# Reading a Helical Surface: A Minibinder against FlgN

The surface in question is built from helices. It offers a binder greasy patches of leucine and alanine, a few small residues where chains can come close, and a scattering of charged and polar side chains around them. It belongs to the FlgN protein from Sphingomonadaceae, and the binder laid across it is a 73-residue minibinder. Everything said here about structures and effects is a plausible computed prediction from a structural model, not something measured in a laboratory.

Target sequence: MTPTVAGMRIARSVTAFETELDNLLAKSGQLLAEVAHARAATGVEAHTMQQPLARVANVQRALVGARSELMRAHRDLSNLAQKMDLGVICPEAAKLNDSAPHLDGVAAITA

Starting binder sequence: SEYGMSKEEMRELVKANYEFAMFIAPENSEEIEKLYQIAMSIINSDDDDDDDEKLDKVLTIVVKMLDLMFPPQ

The two are predicted to dock like this:
Amino acid sequence: MTPTVAGMRIARSVTAFETELDNLLAKSGQLLAEVAHARAATGVEAHTMQQPLARVANVQRALVGARSELMRAHRDLSNLAQKMDLGVICPEAAKLNDSAPHLDGVAAITA
Amino acid sequence: SEYGMSKEEMRELVKANYEFAMFIAPENSEEIEKLYQIAMSIINSDDDDDDDEKLDKVLTIVVKMLDLMFPPQ
Repeated sequence: MTPTVAGMRIARSVTAFETELDNLLAKSGQLLAEVAHARAATGVEAHTMQQPLARVANVQRALVGARSELMRAHRDLSNLAQKMDLGVICPEAAKLNDSAPHLDGVAAITA
Repeated sequence: SEYGMSKEEMRELVKANYEFAMFIAPENSEEIEKLYQIAMSIINSDDDDDDDEKLDKVLTIVVKMLDLMFPPQ
């Protein structure tokens, strides 16, 4: 497997992972909607629902955080591939993805 | 989008979090309403932002709604 092919497979895998995280976020919203509907139908008071709903909210917060980190990893991998393709910033051993997607701007990224 | 949440899925997510926030933390209803309107404005805008850019902004707002319901420790 060549470095270019390896880079393309990594990018495809990261993109597929981003898609699945987005699907899970959509499902988390659907779960919240079902809970709200069930609460309205049964008349359960808000204070009774707080702990189970806080756990669902924590899951949703964790999914957003995981998505944010995955997108940052995707950008970092893309920037590394572009640096290697250009050969300007990195040593010769860093040339891995000559035909990988080209992203403009090798910018310093701060959190 | 193939790599992102559709606009309709974004609206469903925002609406679900809005209703949930209003149920759990009605004392924050004014701020929850403002966040909802901002999120819907982003999703519905007729600009050239792609859906991934819109999703990033929408998720920031969703987290703010979560924080109004259950403040982070």

In the starting model, two binder helices do most of the work. Helix 1 sets A16 on the target's G29, F20 on L32 and L53, F23 on R39, A46 and M49, and I24 on L53. Helix 3 sets L59 on L25, V64 and R67, and L66 on A57, Q60 and R61, while its acids D56 and D67 form salt bridges with the target's R67 and R61. Near the ends of the chain, M5 packs on D22, L25 and A26, and F70 packs on Q50, L53, A54 and A57. Each variant below is compared with the working design, the best one so far. Try to answer each question before reading on.

## 1. F20A + D56T

Q: In binder helix 1, F20 packs on the target's L32 and L53. In helix 3, D56 holds a salt bridge with the target's R67. Were the binder to carry F20A + D56T, how would it fare against the target relative to the working design?

A: Likely worse. A20 still reaches L32 but loses L53, and T56 keeps only a hydrogen bond to R67. Both changes give something up: a large aromatic surface and a negative charge facing an arginine. The pair does not show which matters more. The working design stays as it was.

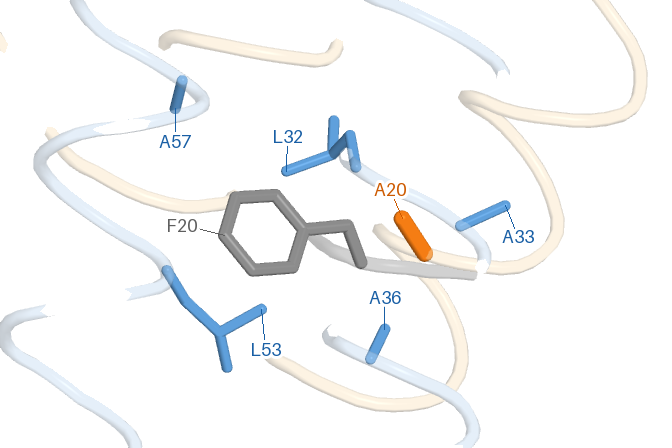
Close-up of F20A, with the old side chain in gray, the new one in orange and the target's L32, A33, A36, L53 and A57 in blue. In every panel, a dashed line is a polar contact in that particular model; the text goes by what most predictions agree on, which may be fewer bonds.

## 2. D56E + L66K

Q: D56 is again the partner of the target's R67. L66, further along helix 3, packs on the target's A57, Q60 and R61. With D56E + L66K, is binding to the target tightened or loosened?

A: Loosened, and by a wide margin, according to the prediction. The model does not settle on a reliable placement for this variant, so there are no new contacts to interpret. K66 would bring a positive charge towards R61, which probably hurts, but the pair alone cannot assign the blame. The working design is unchanged.

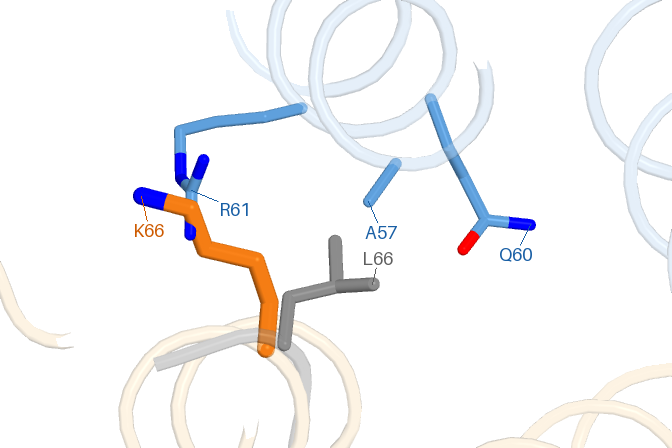
Close-up of L66K, laid onto the earlier design's pose, with the target's A57, Q60 and R61.

## 3. E12T

Q: E12 sits in helix 1 and makes only slight contact with the target's Q30. Would E12T be a step backward for this binder?

A: Yes, predicted binding worsens. T12 has no lasting contact with the target. Elsewhere, the backbone of M5 gains a hydrogen bond to D22, but D56 loses its salt bridge with R67. That loss fits the result, though the contacts do not explain how a change at position 12 would cause it. E12 stays in the working design.

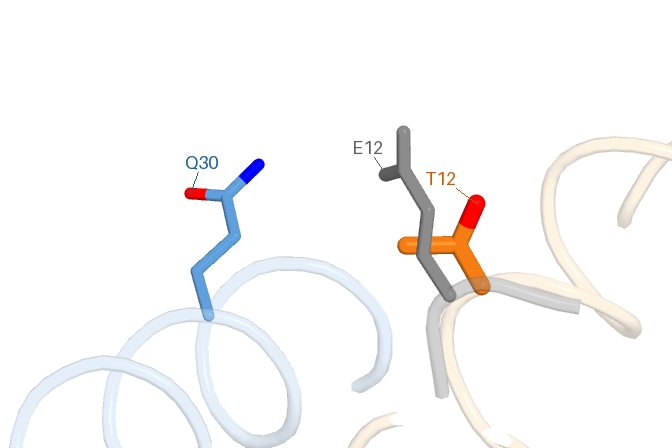
Close-up of E12T, with the target's Q30.

## 4. L13F

Q: L13, also in helix 1, lightly touches the target's L25, S28, G29 and Q60. Would L13F tighten or loosen the grip on the target?

A: Loosen it, likely by a lot. The binder no longer has a dependable modelled position on the target, so the contacts of F13 cannot be read. Phenylalanine is as greasy as leucine but bulkier, so a lack of room is a reasonable guess. L13 is kept.

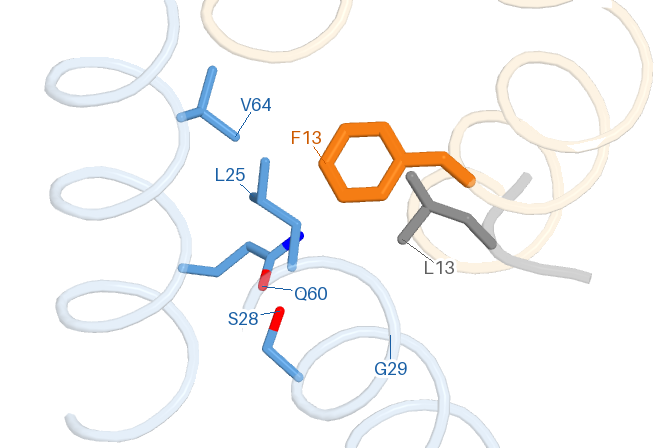
Close-up of L13F, with the target's L25, S28, G29, Q60 and V64.

## 5. L66K

Q: Here the helix 3 change from the second variant stands alone. L66 packs on the target's A57, Q60 and R61. Were the binder to carry L66K, how would it fare against the target relative to the working design?

A: Likely far worse. Once more the model finds no trustworthy placement. This single substitution is enough for a large predicted loss, without any change at position 56. The probable reason is that lysine swaps a greasy contact for a positive charge near the target's R61. L66 remains.

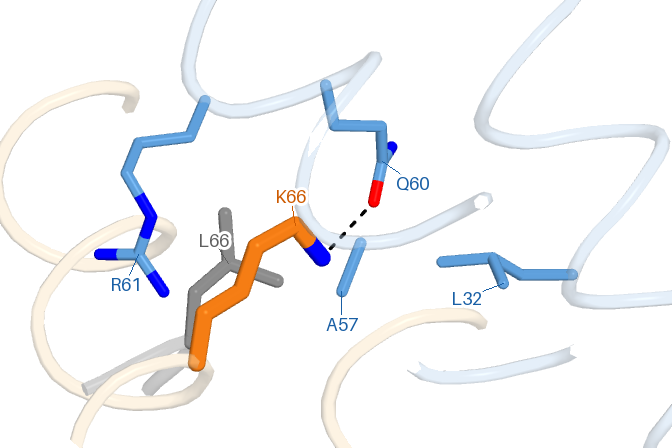
Close-up of L66K, with the target's L32, A57, Q60 and R61.

## 6. A16D + F23I

Q: Both positions are in helix 1. A16 packs on the target's G29, and F23 packs on R39, A46 and M49. With A16D + F23I, is binding to the target tightened or loosened?

A: Tightened, by the look of the prediction. D16 packs on G29 and A33, while I23 shifts to A36 and H37. The neighboring I24 gains packing on A36 and R39, although F20 loses L53. A smaller greasy side chain at 23 may suit the alanine-lined surface better, but the two substitutions are not separated. Both are carried into the new working design.

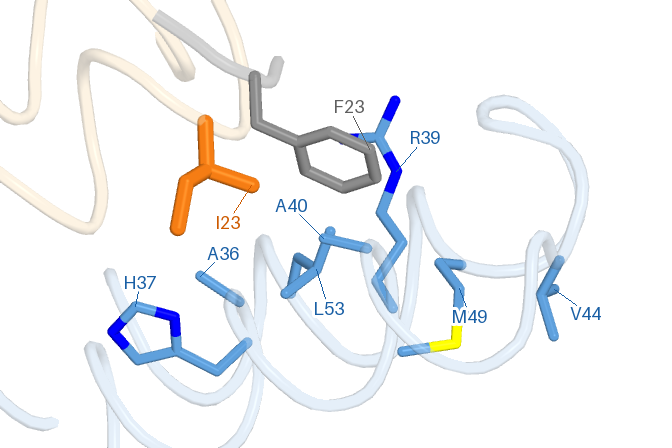
Close-up of F23I, with the target's A36, H37, R39, A40, V44, M49 and L53.

## 7. E19D + I23L

Q: In the updated working design, helix 1 residue E19 makes a hydrogen bond to the target's H37, and I23 packs on A36 and H37. Would E19D + I23L be a step backward for this binder?

A: Yes, a large one by prediction. D19 has no lasting contact with the target, and L23 packs on A36 and A40 instead of reaching H37. F20 regains L53, which evidently does not make up for it. Aspartate is shorter than glutamate, which may be why the link to H37 disappears. The share owed to I23L is unknown, and neither substitution is kept.

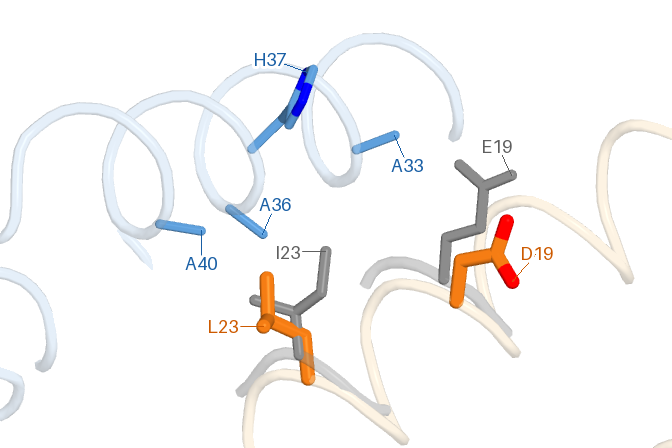
Close-up of I23L and E19D, with the target's A33, A36, H37 and A40.

## 8. N17H

Q: N17, in helix 1, lightly touches the target's G29, L32 and Q60. Would N17H tighten or loosen the grip on the target?

A: Loosen it, likely by a lot. The model gives no reliable placement, so nothing certain can be said about the contacts of H17. Histidine is larger than asparagine, and crowding is one possible cause. N17 stays.

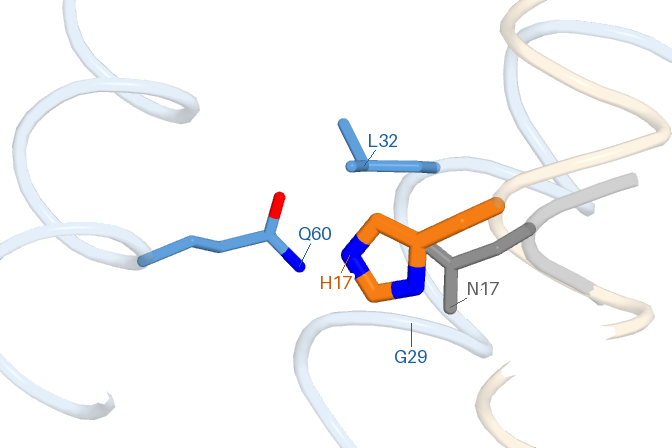
Close-up of N17H, with the target's G29, L32 and Q60.

## 9. L55R

Q: L55, in helix 3, packs on the target's R67. Were the binder to carry L55R, how would it fare against the target relative to the working design?

A: Likely worse. R55 still packs on R67, but now sets one positive charge close to another. F20 gains packing on L53, yet the overall prediction falls. Repulsion between the two arginines is the likely reason. The working design keeps L55.

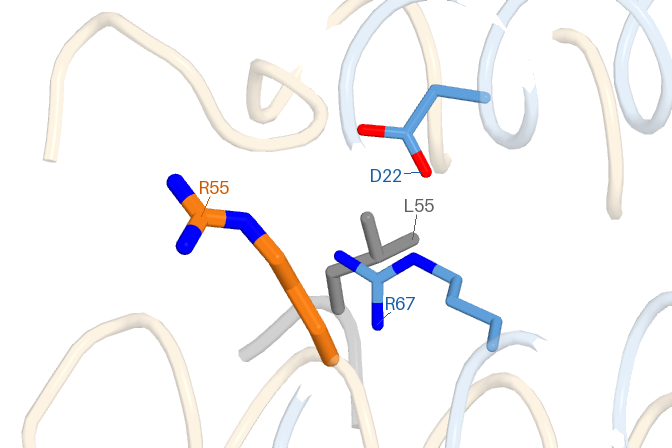
Close-up of L55R, with the target's D22 and R67.

## 10. V62I

Q: V62, in helix 3, only grazes the target's Q60. With V62I, is binding to the target tightened or loosened?

A: Tightened, according to the model. I62 itself still only grazes Q60. The visible gain is elsewhere: N17, across on helix 1, now makes a hydrogen bond to Q60. That added bond may account for the improvement, though the contacts do not show how the slightly larger side chain brings it about. V62I joins the working design.

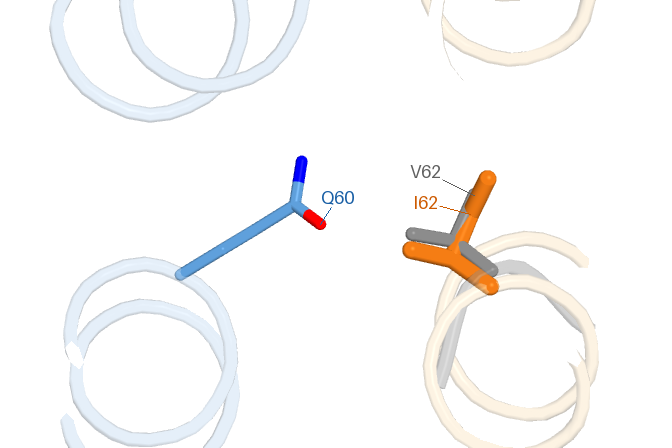
Close-up of V62I, with the target's Q60.

## 11. L66Y + M69K

Q: L66 packs on the target's A57, Q60 and R61, and M69, one turn further along helix 3, lightly touches Q50. Would L66Y + M69K be a step backward for this binder?

A: Yes, predicted binding worsens greatly. There is no dependable placement from which to read new contacts. Both substitutions make a greasy side chain more polar, which may be the trouble, but their effects cannot be told apart here. The working design is unchanged.

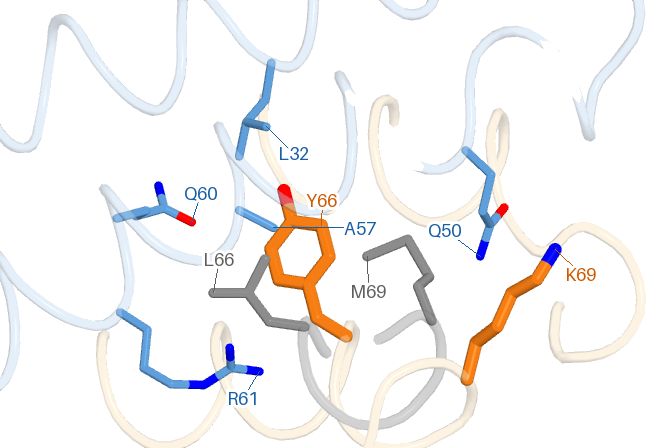
Close-up of L66Y and M69K, laid onto the earlier design's pose, with the target's L32, Q50, A57, Q60 and R61.

## 12. E9Q

Q: E9, early in helix 1, has no lasting contact with the target. Would E9Q tighten or loosen the grip on the target?

A: Neither, likely. Q9 makes only a slight contact with the target's N23. The substitution removes a negative charge, but at a spot that takes little part in the interface, so a flat prediction is unsurprising. E9 stays for now.

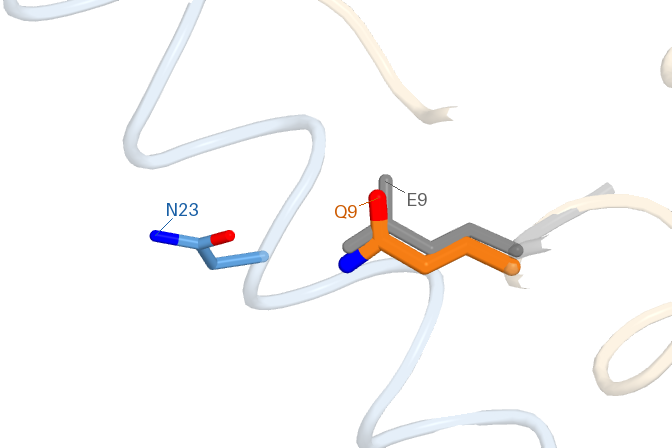
Close-up of E9Q, with the target's N23.

## 13. D56Y + L59Y

Q: D56 forms its salt bridge with the target's R67, and L59, one turn along helix 3, packs on L25, V64 and R67. Were the binder to carry D56Y + L59Y, how would it fare against the target relative to the working design?

A: Likely far worse. Y59 keeps all of the old packing and even adds a hydrogen bond to D22. Y56, however, packs on M71 and has no salt bridge, and L55 loses its packing on R67. Losing the negative charge opposite R67 fits the drop, but the pair leaves the role of L59Y open. Neither tyrosine is kept.

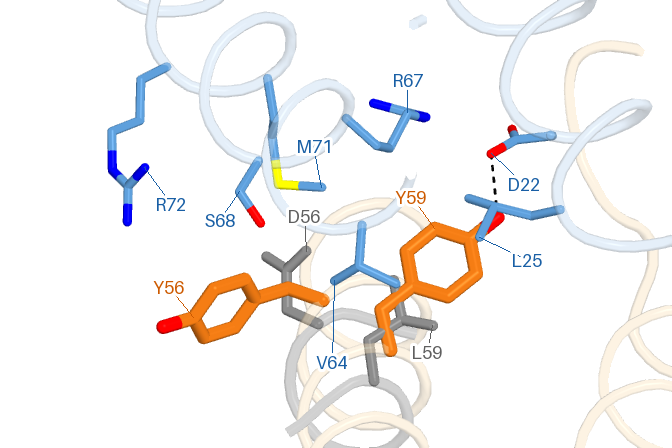
Close-up of L59Y and D56Y, with the target's D22, L25, V64, R67, S68, M71 and R72.

## 14. Y3H + F70M

Q: Y3, in the loop before helix 1, packs on the target's T15. F70, in the loop after helix 3, packs on Q50, L53, A54 and A57, and its backbone hydrogen-bonds to R61. With Y3H + F70M, is binding to the target tightened or loosened?

A: Loosened, by the look of the prediction. H3 still packs on T15. M70 keeps the backbone bond and most of its packing but loses Q50. F20 gains A57 and P72 gains R61, while N17 loses its hydrogen bond to Q60 and L66 its packing on A57. Those losses fit the result, but do not say which substitution is responsible. The working design stands.

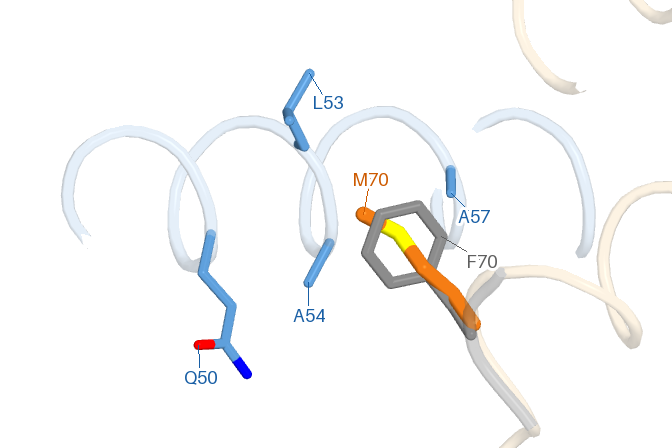
Close-up of F70M, with the target's Q50, L53, A54 and A57.

## 15. E9Q + F20A

Q: E9 still has no lasting contact with the target, while F20 now packs on L32 and A36. Would E9Q + F20A be a step backward for this binder?

A: No, a step forward, the model suggests. Q9 grazes N23, and A20 keeps L32. Around them, D16 gains Q30, I23 gains A40 and M69 gains L32, while I24 loses R39. The smaller alanine may let its neighbors settle closer, though the pair does not prove it. Both substitutions enter the working design.

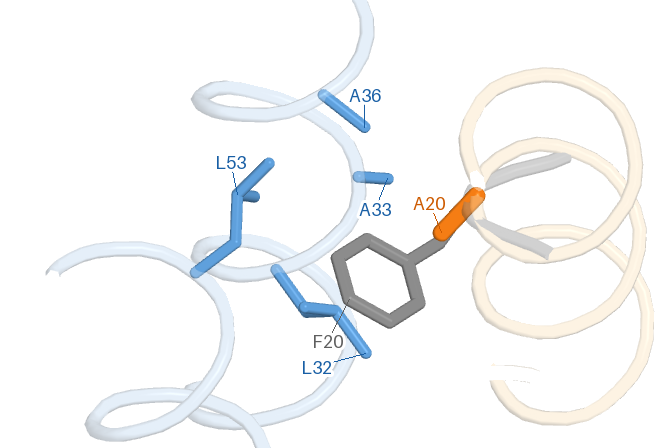
Close-up of F20A, with the target's L32, A33, A36 and L53.

## 16. G4N + L66Y

Q: G4, in the first loop, barely meets the target's D22, and L66 packs on A57, Q60 and R61. Would G4N + L66Y tighten or loosen the grip on the target?

A: Loosen it, likely by a lot. N4 makes slight contact with T19. Y66 keeps A57 and R61 and gains a hydrogen bond to N58, but loses Q60. Nearby, V63 loses V64, D67 loses its salt bridge with R61, and F70 loses its backbone bond to R61. The bulkier, more polar tyrosine may disturb this corner, though G4N was changed too. The working design is unchanged.

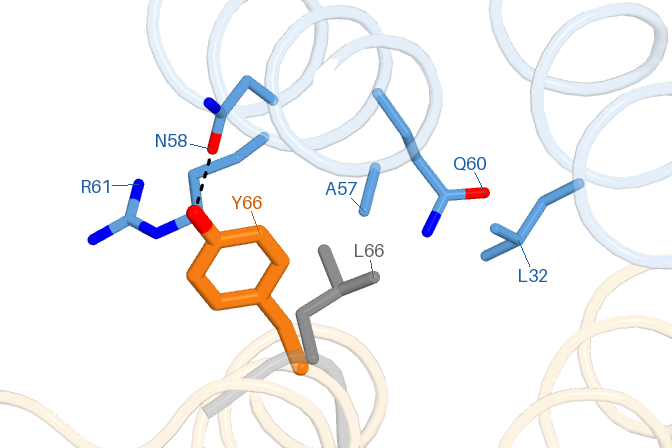
Close-up of L66Y, with the target's L32, A57, N58, Q60 and R61.

## 17. Y3S

Q: Y3, in the first loop, packs on the target's T15. Were the binder to carry Y3S, how would it fare against the target relative to the working design?

A: Likely on par. S3 gives up the packing on T15 and lightly touches T19 instead. Serine is much smaller than tyrosine, so the flat prediction suggests that this contact at the edge adds little. Y3 stays.

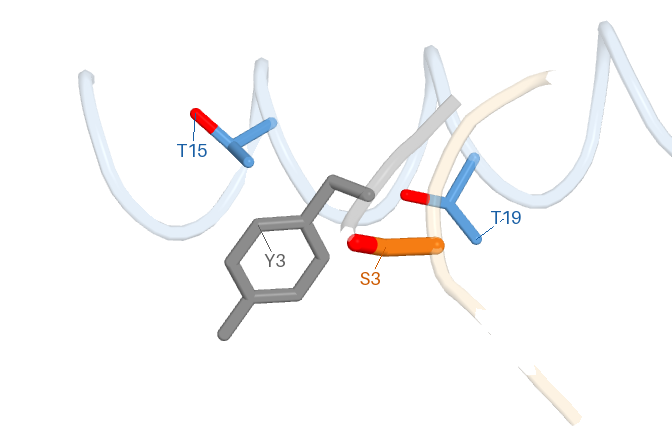
Close-up of Y3S, with the target's T15 and T19.

## The overall best

The working design after the fifteenth variant is the overall best. It carries E9Q + A16D + F20A + F23I + V62I, and is predicted to bind far better than the starting design.

Final binder sequence: SEYGMSKEQMRELVKDNYEAAMIIAPENSEEIEKLYQIAMSIINSDDDDDDDEKLDKVLTIIVKMLDLMFPPQ

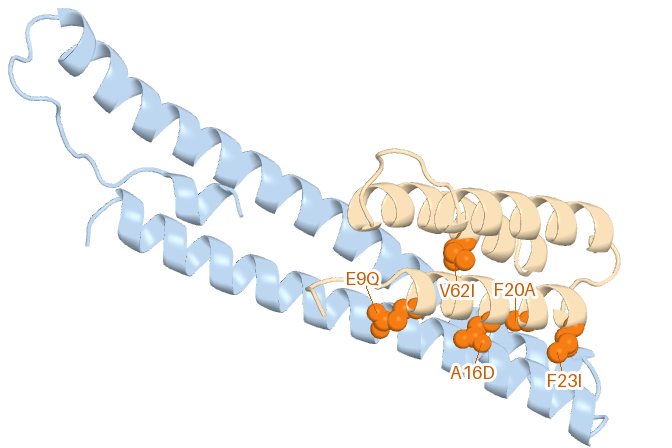
The whole final complex, with the target in pale blue, the binder in pale orange and the side chains that differ from the start as orange spheres.

## What this target wants from a binder

The predictions favor a greasy core with well-placed acids around it. On helix 3, L66 is the clearest case: lysine alone brings a large predicted loss, and tyrosine does badly in both pairs that include it. L55 should also stay greasy, since arginine there faces the target's R67. L59 packs well in the final model, but its one substitution came alongside another.

The target's arginines call for negative partners. D56 and D67 supply them, facing R67 and R61. Every variant that changes D56 is predicted to do worse, though always with a second substitution present. E12 is worth keeping, and E19 probably is too, given its bond to H37.

Helix 1 favors side chains of modest size where it lies against the target's small residues. I23 and D16 arrive together in an improved design, and A20 arrives with Q9 in another. Yet F20A also appears in a losing pair, so its value may depend on its surroundings. L13 and N17 are best left alone, because a bulkier ring at either is predicted to cost a great deal.

At the edges there is more freedom. Position 9 accepts glutamine without a predicted change, and position 3 accepts serine. F70 looks worth keeping, although methionine there was tried only together with Y3H. Above all, avoid positive charge near R61 and R67, and avoid adding bulk or polarity where a snug, greasy contact already exists.